# Changing an antibody Fv against a SnoaL-like protein

## The starting design

The starting design is an antibody Fv, made of heavy (HC) and light (LC) variable domains, set against a SnoaL-like domain-containing protein from Mycobacteriales. Every structure and binding outcome here is a computational prediction, not a measurement.

Target (possibly one domain of the protein): MLDGGMETLTEKYIDAVNNADLAGLIALFEPTATLSQKGRLYEGTDQIADFYRELWLPGPSAHEVERQFVDGNAVIVQFKAVSPTGEIRHAVDVFIVKGNLFESLEIYYR

Starting Fv: VH: EVQLVESGGGLVKPGGSLKLSCAASGFTFSDFVMSWVRQTPEKRLEWVAMILGSSGATYYPDSVKGRFTISRDNAKNTLYLQMSSLRSEDTAMYYCARGEIGIGFDYWGQGTLVTVSS VL: DIQMTQSPASQSASLGESVTITCLASQTTNKFLAWYQQKPGKSPQLLIYAADKLADGVPSRFSGSGSGTKFSFKISSLQAEDFVSYYCQQYNSLPWTFGGGTKLEIK

Predicted starting complex, target first:
Amino acid sequence: MLDGGMETLTEKYIDAVNNADLAGLIALFEPTATLSQKGRLYEGTDQIADFYRELWLPGPSAHEVERQFVDGNAVIVQFKAVSPTGEIRHAVDVFIVKGNLFESLEIYYR
Amino acid sequence: EVQLVESGGGLVKPGGSLKLSCAASGFTFSDFVMSWVRQTPEKRLEWVAMILGSSGATYYPDSVKGRFTISRDNAKNTLYLQMSSLRSEDTAMYYCARGEIGIGFDYWGQGTLVTVSS
Amino acid sequence: DIQMTQSPASQSASLGESVTITCLASQTTNKFLAWYQQKPGKSPQLLIYAADKLADGVPSRFSGSGSGTKFSFKISSLQAEDFVSYYCQQYNSLPWTFGGGTKLEIK
């Protein structure tokens, strides 16, 4: 994956979360990919899909990239997420990319 | 071909109970969020219950919370709605609906009529 | 809860004309708004999702637009089968809520 390809992949991720496009989001992950948050592990695209279904039930949040860093096959993205009611949260996503897809995502809230 | 077929509707007195069923076919049932949506005699549409595919988590609006229970049997491709403490305002056509959070309700059954009257 | 105000409640039009139906939300729904068609005696059918995307098999004379709190649904070149009822629905947050509906009648 070229560096520009990894940035394109994370741009597709932001677009999918901002549009609640679950199918488009899941297509960005390896079938065996993992997602982790606060010590919980979601293995495979089925479990990752359920994570986003539950996350989006109160409504999706608008994600605005603040900073992005690339180091090897890792992409680190800082977000400001604005909820449907105007609440602001800051998060850091750490993506590991293999080939053209995400192999893992670790989500950290401030 | 996606098909959703509801059954179990009927006439019931206030305070009574009724269990609706929805037989699903033509898709991998366990992959989808399923809901019940009702349409009143005044033609207003109201979402009344949702259940997730894998986790089985359930959600209800305040109008039916505590009185209605949605459930599913993924082995039988069947969705259920257990209704209790029924009121006249629960009179409606009840639709089984398949959905995805980002898409809304892409397939609906034909509906089953529930009438709550003395 | 997000209240959906759909207007008009009814609309008369002739074959071949265009009509526009609107929905106003009490709070933002971002782009998570759907439009359904309901023929008499039948269940609703999805026409538009994500405010402006056509569901599979829906003719291109149907279109949607808008975001946030203001949404429009347009039918161009009305056909006989289009004189039925239409509903908007937000799916931004639970409870998911519907507009009051619009009945389209032939002049």
């Amino acid at each position: 994956m070229l560096d520009g390809g990894m940035e394109t992949l994370t741009e597709k991720y932001i677009d999918a979360v901002n549009n609640a496009d679950l199918a488009g989001l899941i297509a960005l992950f390896e079938p065996t990919a993992t997602l982790s948050q606060k010590g919980r592990l979601y293995e495979g695209t089925d479990q990752i899909a359920d994570f986003y279904r539950e996350l989006w039930l109160p409504g999706p949040s608008a994600h605005e990239v603040e900073r992005q860093f690339v180091d090897g096959n890792a992409v680190i993205v800082q977000f400001k997420a604005v909820s449907p009611t105007g609440e602001i949260r800051h998060a850091v996503d750490v993506f590991i990319v293999k080939g053209n897809l995400f192999e893992s995502l670790e989500i950290y809230y401030r | 071909e996606v098909q959703l077929v509801e059954s179990g509707g009927g006439l019931v007195k206030p305070g009574g109970s009724l269990k609706l069923s929805c037989a699903a076919s033509g898709f991998t049932f366990s992959d989808f969020v399923m809901s019940w949506v009702r349409q009143t005699p005044e033609k207003r549409l109201e979402w009344v219950a949702m259940i997730l595919g894998s986790s089985g988590a359930t959600y209800y609006p305040d109008s039916v919370k505590g009185r209605f229970t949605i459930s599913r049997d993924n082995a039988k491709n069947t969705l259920y709605l257990q209704m209790s403490s029924l009121r006249s305002e629960d009179t409606a056509m009840y639709y089984c609906a398949r959905g995805e959070i980002g898409i809304g309700f892409d397939y609906w059954g034909q509906g089953t009529l529930v009438t709550v009257s003395s | 809860d997000i209240q959906m105000t759909q207007s008009p409640a009814s609309q008369s039009a002739s074959l071949g004309e265009s009509v526009t139906i609107t929905c106003l939300a009490s709070q933002t729904t971002n782009k998570f708004l759907a439009w359904y068609q309901q023929k008499p005696g039948k269940s609703p059918q999805l026409l538009i999702y994500a405010a402006d995307k056509l569901a599979d098999g829906v003719p291109s004379r149907f279109s949607g637009s808008g975001s946030g709190t203001k949404f429009s649904f347009k039918i161009s070149s009305l056909q006989a089968e289009d004189f039925v009822s239409y509903y908007c629905q937000q799916y931004n947050s639970l409870p998911w809520t519907f507009g009051g509906g619009t009945k389209l009648e032939i002049k």

Numbering is sequential along each chain and follows no antibody scheme.

The heavy chain sits on a target helix. HC E100 forms a salt bridge with target R53, which also hydrogen-bonds to the backbone of HC D31. HC I101 lies against target R53, W56 and L57, while HC M50 and Y59 also meet L57. HC L52 rests on target E54, and HC S54 hydrogen-bonds to target D50.

The light chain covers the adjoining surface. LC F32 lies over target N19, A20 and P60, and LC S93 meets target P58. LC N92 and L94 make backbone-to-backbone hydrogen bonds with target G59 and L57, respectively.

Each design is compared with the baseline, the best design so far.

## HC L52M

HC L52, in CDR-H2, rests against target E54. With methionine there, the Fv is predicted to bind more weakly than the baseline. The design has no reliable placement on the target. Branched leucine may offer a firmer surface than flexible methionine. L52 stays.

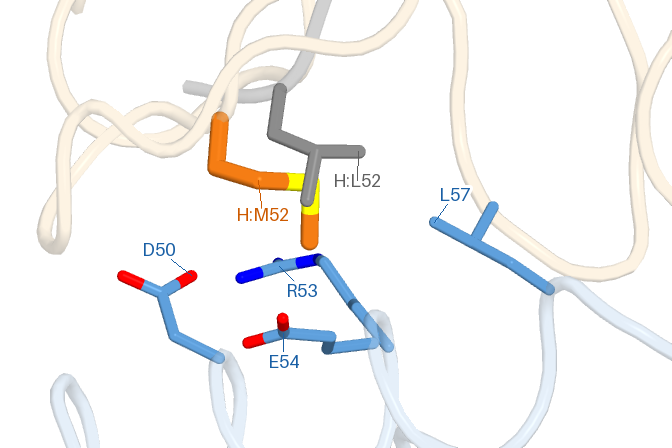
HC L52M near target D50, R53, E54 and L57, with the old side chain gray, the new one orange and target residues blue. Throughout, dashed lines are the polar contacts of just the one model drawn; the text goes by what most predictions agree on, which may be fewer bonds.

## HC F32E

HC F32, in CDR-H1, has no consistent contact with the target. Predicted binding improves after F32E. The glutamate finds no lasting partner either, and the only new feature is that HC D31 comes near target D46, a like-charge pairing that should be unfavorable. The contacts do not explain the gain. F32E enters the baseline.

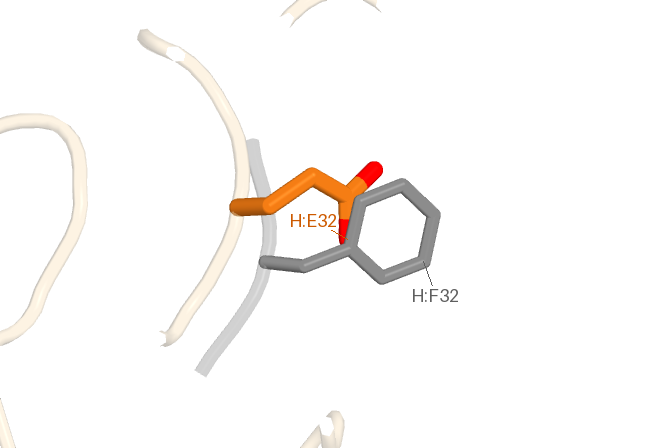
HC F32E, with no target residue near enough to draw.

## HC Y59K

HC Y59, in CDR-H2, lies against target L57. Should Y59K be adopted, the target is expected to be held more weakly. Lysine still reaches L57, but LC N92 loses its backbone hydrogen bond to target G59. A broad ring probably covers this nonpolar spot better than a thin, charged chain. Y59 stays.

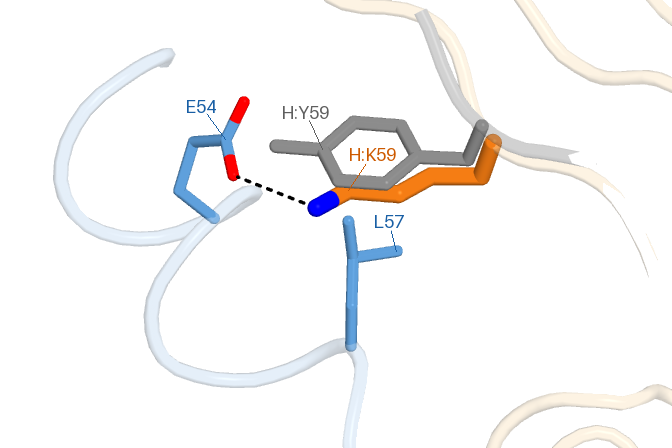
HC Y59K beside target E54 and L57.

## HC V33A

HC V33, in CDR-H1, presses against target R53. V33A likely makes the Fv a much looser binder. The prediction no longer settles on a pose. Removing two methyl groups may leave a gap beside the arginine that nothing in this baseline fills. The change is not carried forward.

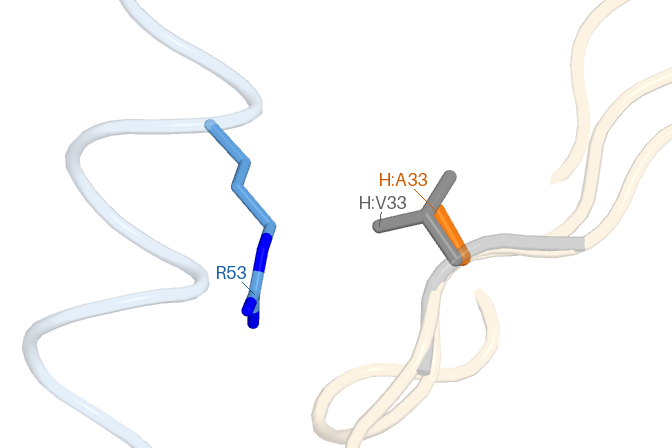
HC V33A laid onto the baseline pose, with target R53.

## HC V33A/G53P

This design pairs the replacement of HC V33, which meets target R53, with proline at HC G53, a CDR-H2 residue that only grazes target D50. It is predicted to bind far more strongly than the baseline.

The Fv shifts on the target. HC A33, P53 and L52 now gather around target L57, HC M50 meets target P58, and HC E32 gains a salt bridge to target R53. HC L52 leaves R53, HC S54 loses its backbone hydrogen bond to target D50, and the like-charge approach of HC D31 to target D46 disappears.

Proline may stiffen the loop and supply a compact nonpolar surface, with alanine leaving room for target L57. The same alanine fares badly without the proline, so its effect depends on context. G53P is not tested alone, and the gain belongs to the pair. Both enter the baseline.

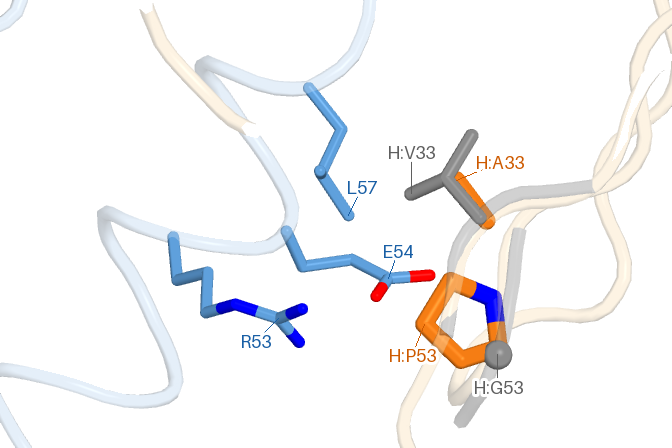
HC V33A/G53P with target R53, E54 and L57, the old binder laid onto the new pose.

## LC Y91V

LC Y91, in CDR-L3, only brushes target P58 and G59. Modelled binding deteriorates sharply after Y91V. Valine makes no stable target contact, and the pose moves. HC D31 and E32 lose their bonds to target R53, and HC A33 leaves target L57. HC L52 and P53 now meet R53, and HC Y59 meets L57. The tyrosine may brace the binding loops, which would explain why such a light contact matters so much. Y91 stays.

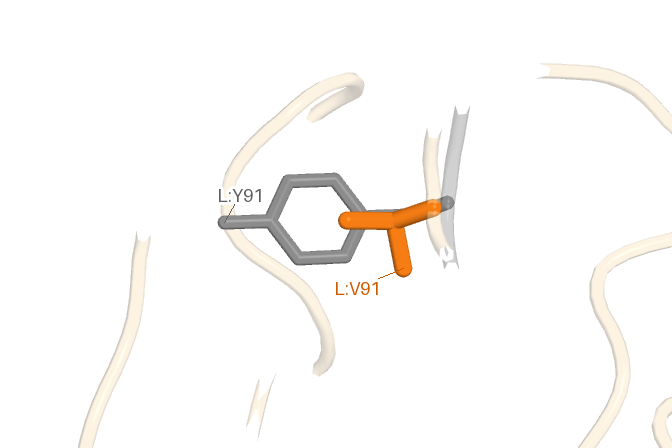
LC Y91V, the old binder laid onto the new pose, with no target residue near enough to draw.

## HC E32Y/L52F

HC E32 forms a salt bridge with target R53, and HC L52 lies against target E54, L57 and P58. With E32Y/L52F, the target is expected to be held much more weakly.

Tyrosine cannot replace the salt bridge and finds no regular contact. Phenylalanine meets target R53, E54 and L57 but not P58, while HC S54 and S55 lose hydrogen bonds to E54. The lost charge, a ring crowding CDR-H2, or both could be responsible. Neither change is kept.

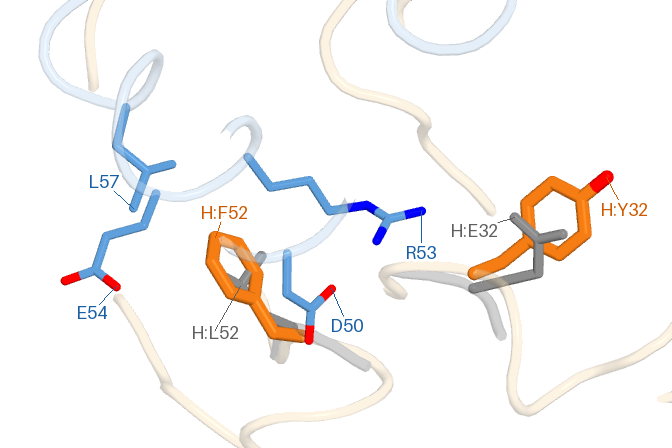
HC E32Y/L52F with target D50, R53, E54 and L57, the old binder laid onto the new pose.

## HC D31E/S55P

HC D31 bonds to target R53 through its backbone. HC S55, in CDR-H2, rests against target E54 and hydrogen-bonds to it through both backbone and side chain. D31E/S55P likely makes a far looser binder.

No dependable pose emerges. Proline has neither a backbone NH nor a hydroxyl to offer the glutamate, which makes it the more natural suspect, although D31E is not isolated. The baseline stands.

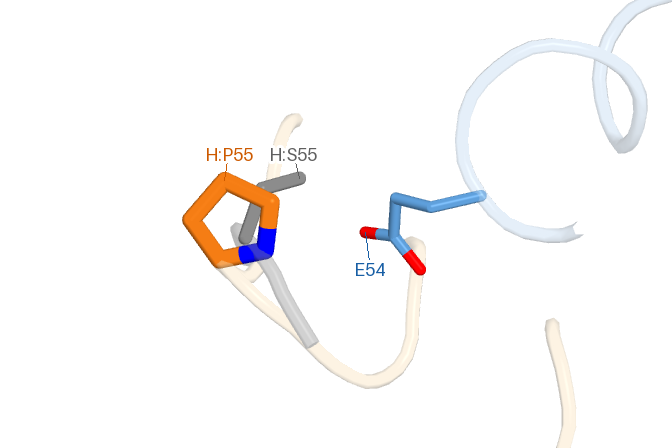
HC S55P from this pair, laid onto the baseline pose, with target E54.

## LC N92M

LC N92, in CDR-L3, now lies against target P60. The methionine design is predicted to bind about as strongly as the baseline. M92 keeps that contact, while HC P53 gains one with target E54 and LC N30 hydrogen-bonds to target N19. These additions bring no clear benefit. Covering P60 seems possible with either a polar or a nonpolar side chain. N92 stays.

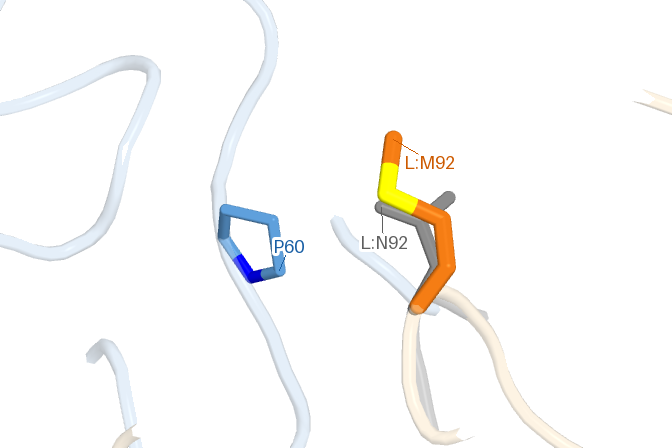
LC N92M beside target P60.

## LC S93E

LC S93, in CDR-L3, sits at the fringe of target P84. Predicted binding deteriorates after S93E. Glutamate makes fuller contact with P84, but a proline offers its charge no partner. The cost of partly shielding a carboxylate from water may outweigh the added contact. S93 stays.

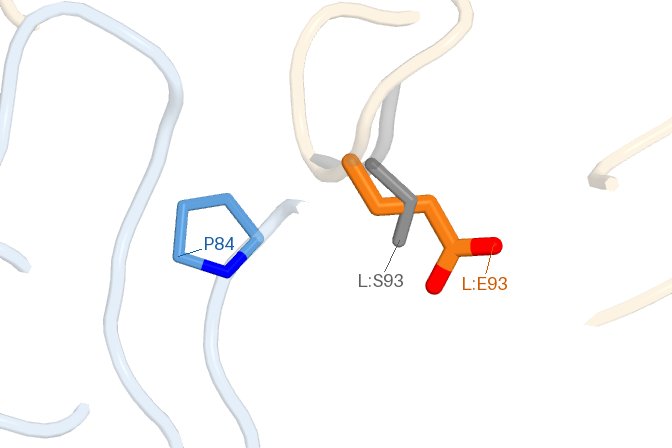
LC S93E beside target P84.

## HC D31S

HC D31 holds target R53 by a backbone hydrogen bond. Should D31S be adopted, the target is expected to be held about equally tightly. Serine preserves the bond, which suggests that this position contributes through its main chain and does not need the charge. The baseline keeps D31.

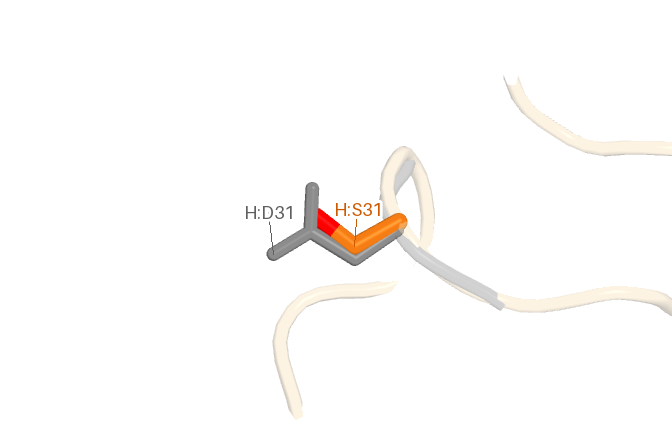
HC D31S, with no target residue near enough to draw.

## HC P53I

HC P53 sits against target L57. P53I likely makes the Fv a far looser binder. Its position on the target becomes uncertain. Isoleucine is also nonpolar, so hydrophobicity alone seems insufficient: proline's compact ring or its restraint on the backbone probably matters. P53 stays.

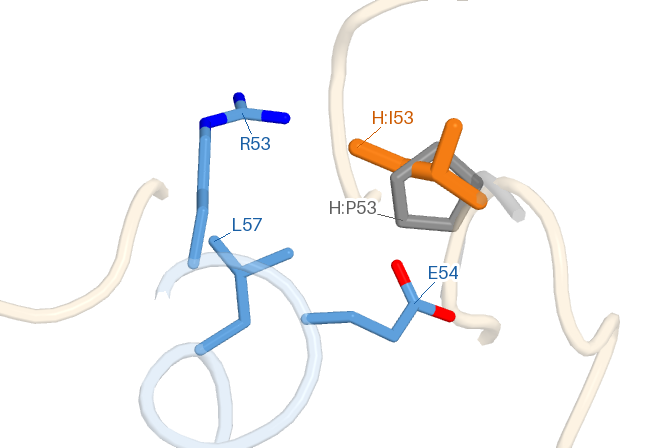
HC P53I laid onto the baseline pose, with target R53, E54 and L57.

## HC M50R/S55Y

HC M50, in CDR-H2, contacts target P58, and HC S55 hydrogen-bonds to target E54. The M50R/S55Y design is predicted to bind much more weakly than the baseline. It has no well-defined docking. Arginine brings charge to a nonpolar contact, and tyrosine is probably too long to reproduce serine's close bond. Either could be at fault, and both are dropped.

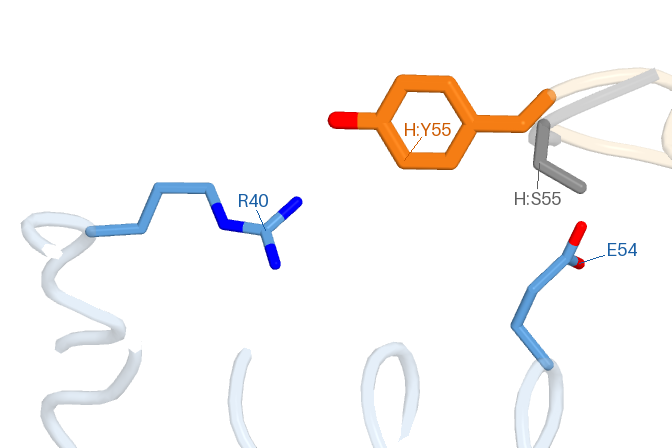
HC S55Y from this pair, laid onto the baseline pose, with target R40 and E54.

## LC L94F

LC L94, in CDR-L3, rests on target P58 and makes a backbone-to-backbone hydrogen bond with target P84. Computed binding deteriorates greatly after L94F. No trustworthy pose remains. A rigid ring may not fit between these target loops while the backbones stay close enough to bond. L94 stays.

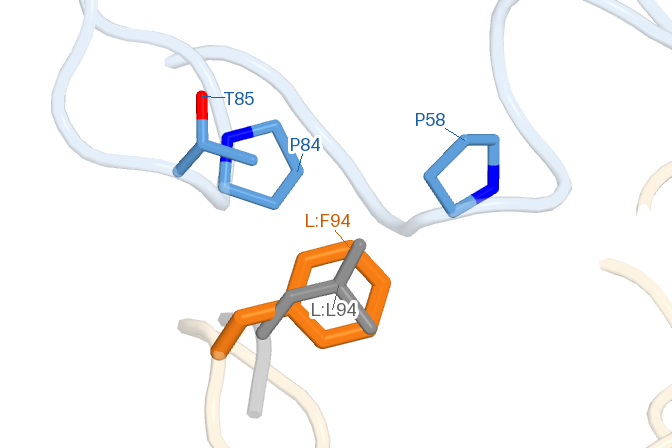
LC L94F with target P58, P84 and T85.

## HC P53R/S55T

HC P53 meets target L57, and HC S55 bonds to target E54. With P53R/S55T, the target is expected to be held far more weakly. The model cannot place the Fv with any certainty. Arginine removes the proline ring and brings a long, charged chain near target L57 and R53. Threonine keeps a hydroxyl but adds a branch. The isoleucine result suggests that losing proline could suffice, so threonine's own effect is unknown. Neither is kept.

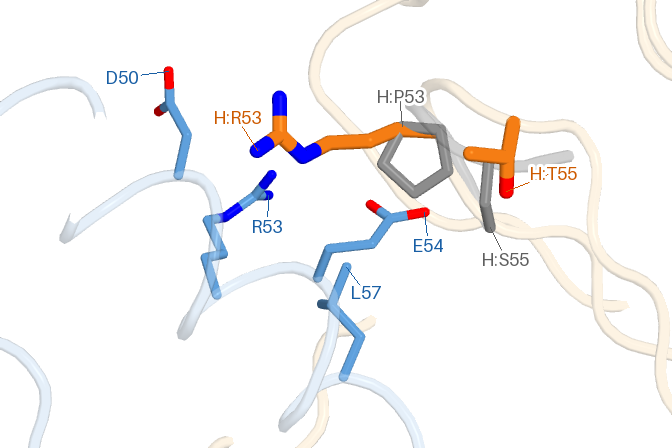
HC P53R/S55T laid onto the baseline pose, with target D50, R53, E54 and L57.

## HC S55N/LC L94W

HC S55 bonds to target E54, while LC L94 engages target P58 and P84. Asparagine and tryptophan at these positions likely make a much looser binder. The complex has no convincing arrangement. Tryptophan is larger still than the phenylalanine tried at LC 94, so crowding is a plausible cause, and the asparagine cannot be judged separately. The baseline stands.

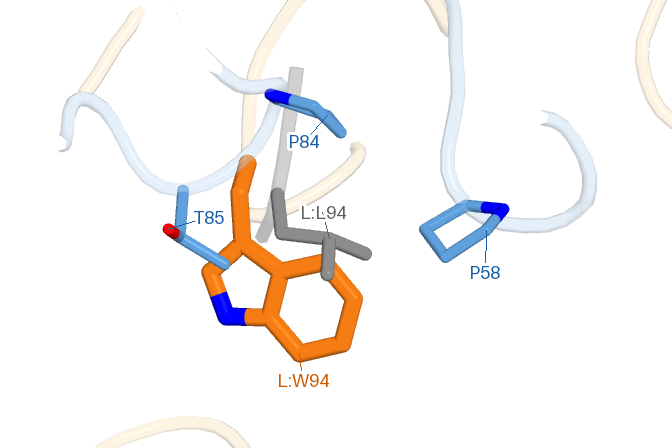
LC L94W from this pair, laid onto the baseline pose, with target P58, P84 and T85.

## HC G99S/I101V

Both positions are in CDR-H3. HC G99 has no persistent target contact, and HC I101 lies against target R53, W56 and L57. This design is predicted to bind more strongly than the baseline.

Valine keeps the same partners, and serine just reaches target L57. HC M50 no longer meets target P58, and HC S55 lies less closely on target E54 but keeps its hydrogen bonds. Serine may steady the loop, or the smaller valine may seat more easily. The contacts do not settle the cause, and neither change is tested alone. Both enter the baseline.

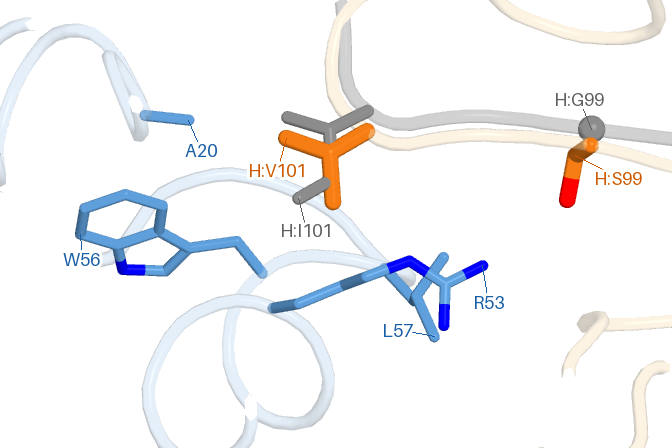
HC G99S/I101V with target A20, R53, W56 and L57.

## HC S54P

HC S54, in CDR-H2, lies against target E54 and hydrogen-bonds to it through the backbone. Predicted binding deteriorates after S54P. Proline makes no lasting target contact. HC S55 also loses its hydrogen bonds to target E54, and HC L52 leaves that residue, although HC M50 regains target P58. Removing a backbone NH probably disrupts the turn that cradles the glutamate. S54 stays.

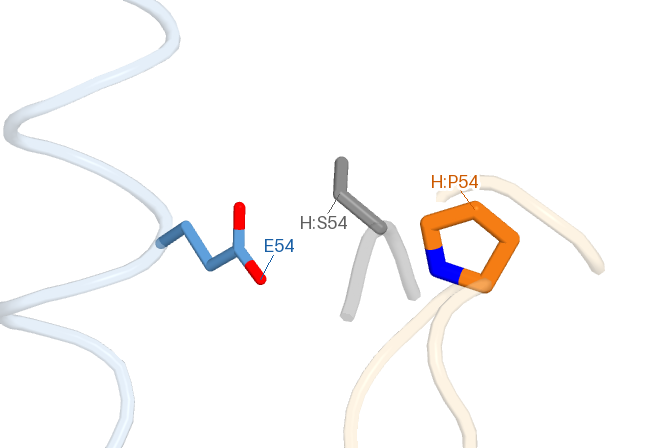
HC S54P beside target E54.

## The final design

The best design carries HC F32E/V33A/G53P/G99S/I101V and an unchanged light chain. It is predicted to bind far more strongly than the starting Fv, and its modelled interface is confident.

Final Fv: VH: EVQLVESGGGLVKPGGSLKLSCAASGFTFSDEAMSWVRQTPEKRLEWVAMILPSSGATYYPDSVKGRFTISRDNAKNTLYLQMSSLRSEDTAMYYCARSEVGIGFDYWGQGTLVTVSS VL: DIQMTQSPASQSASLGESVTITCLASQTTNKFLAWYQQKPGKSPQLLIYAADKLADGVPSRFSGSGSGTKFSFKISSLQAEDFVSYYCQQYNSLPWTFGGGTKLEIK

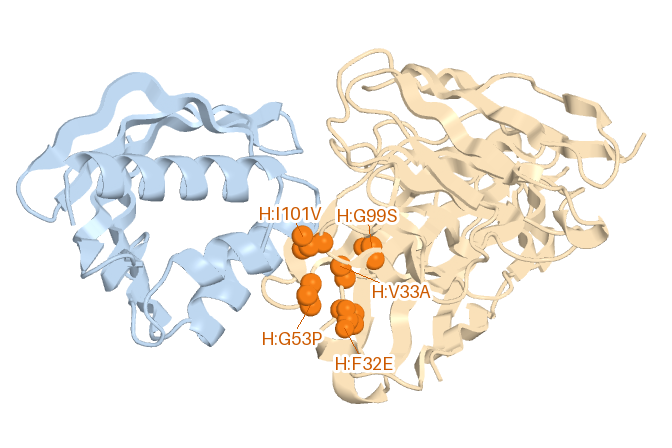
The final complex, with the target pale blue, the binder pale orange and side chains that differ from the start as orange spheres.

## What this target wants from a binder

The predictions favor a close fit around target R53, E54 and L57 on the helix. R53 suits acidic partners, HC E32 and E100, along with a backbone bond from HC 31, where aspartate and serine serve comparably. L57 suits compact nonpolar neighbors: HC A33 together with P53, plus L52 and V101, the last adopted alongside S99. E54 suits a turn of small hydrogen-bond donors, HC S54 and S55. Every design replacing S55 is predicted to be far weaker, though each also carries another change.

On the target's proline-rich loops, the predictions favor nonpolar cover and backbone bonds. LC L94 meets target P58 and bonds to P84, LC W96 lies on P58 and bonds to its backbone, and HC Y59 covers P58 and T85. LC F32 spans target N19, A20 and P60. LC 92 accepts asparagine or methionine, while LC 91 favors tyrosine over valine despite little direct contact.

The predictions disfavor aromatic bulk at LC 94, glutamate at LC 93, lysine at HC 59 and methionine at HC 52, the last two tested before the pose shifts. They also disfavor replacing HC P53, or using HC A33 without it. Proline appears to suit the spot facing target L57, but should be avoided where the binder's backbone must donate a hydrogen bond to target E54.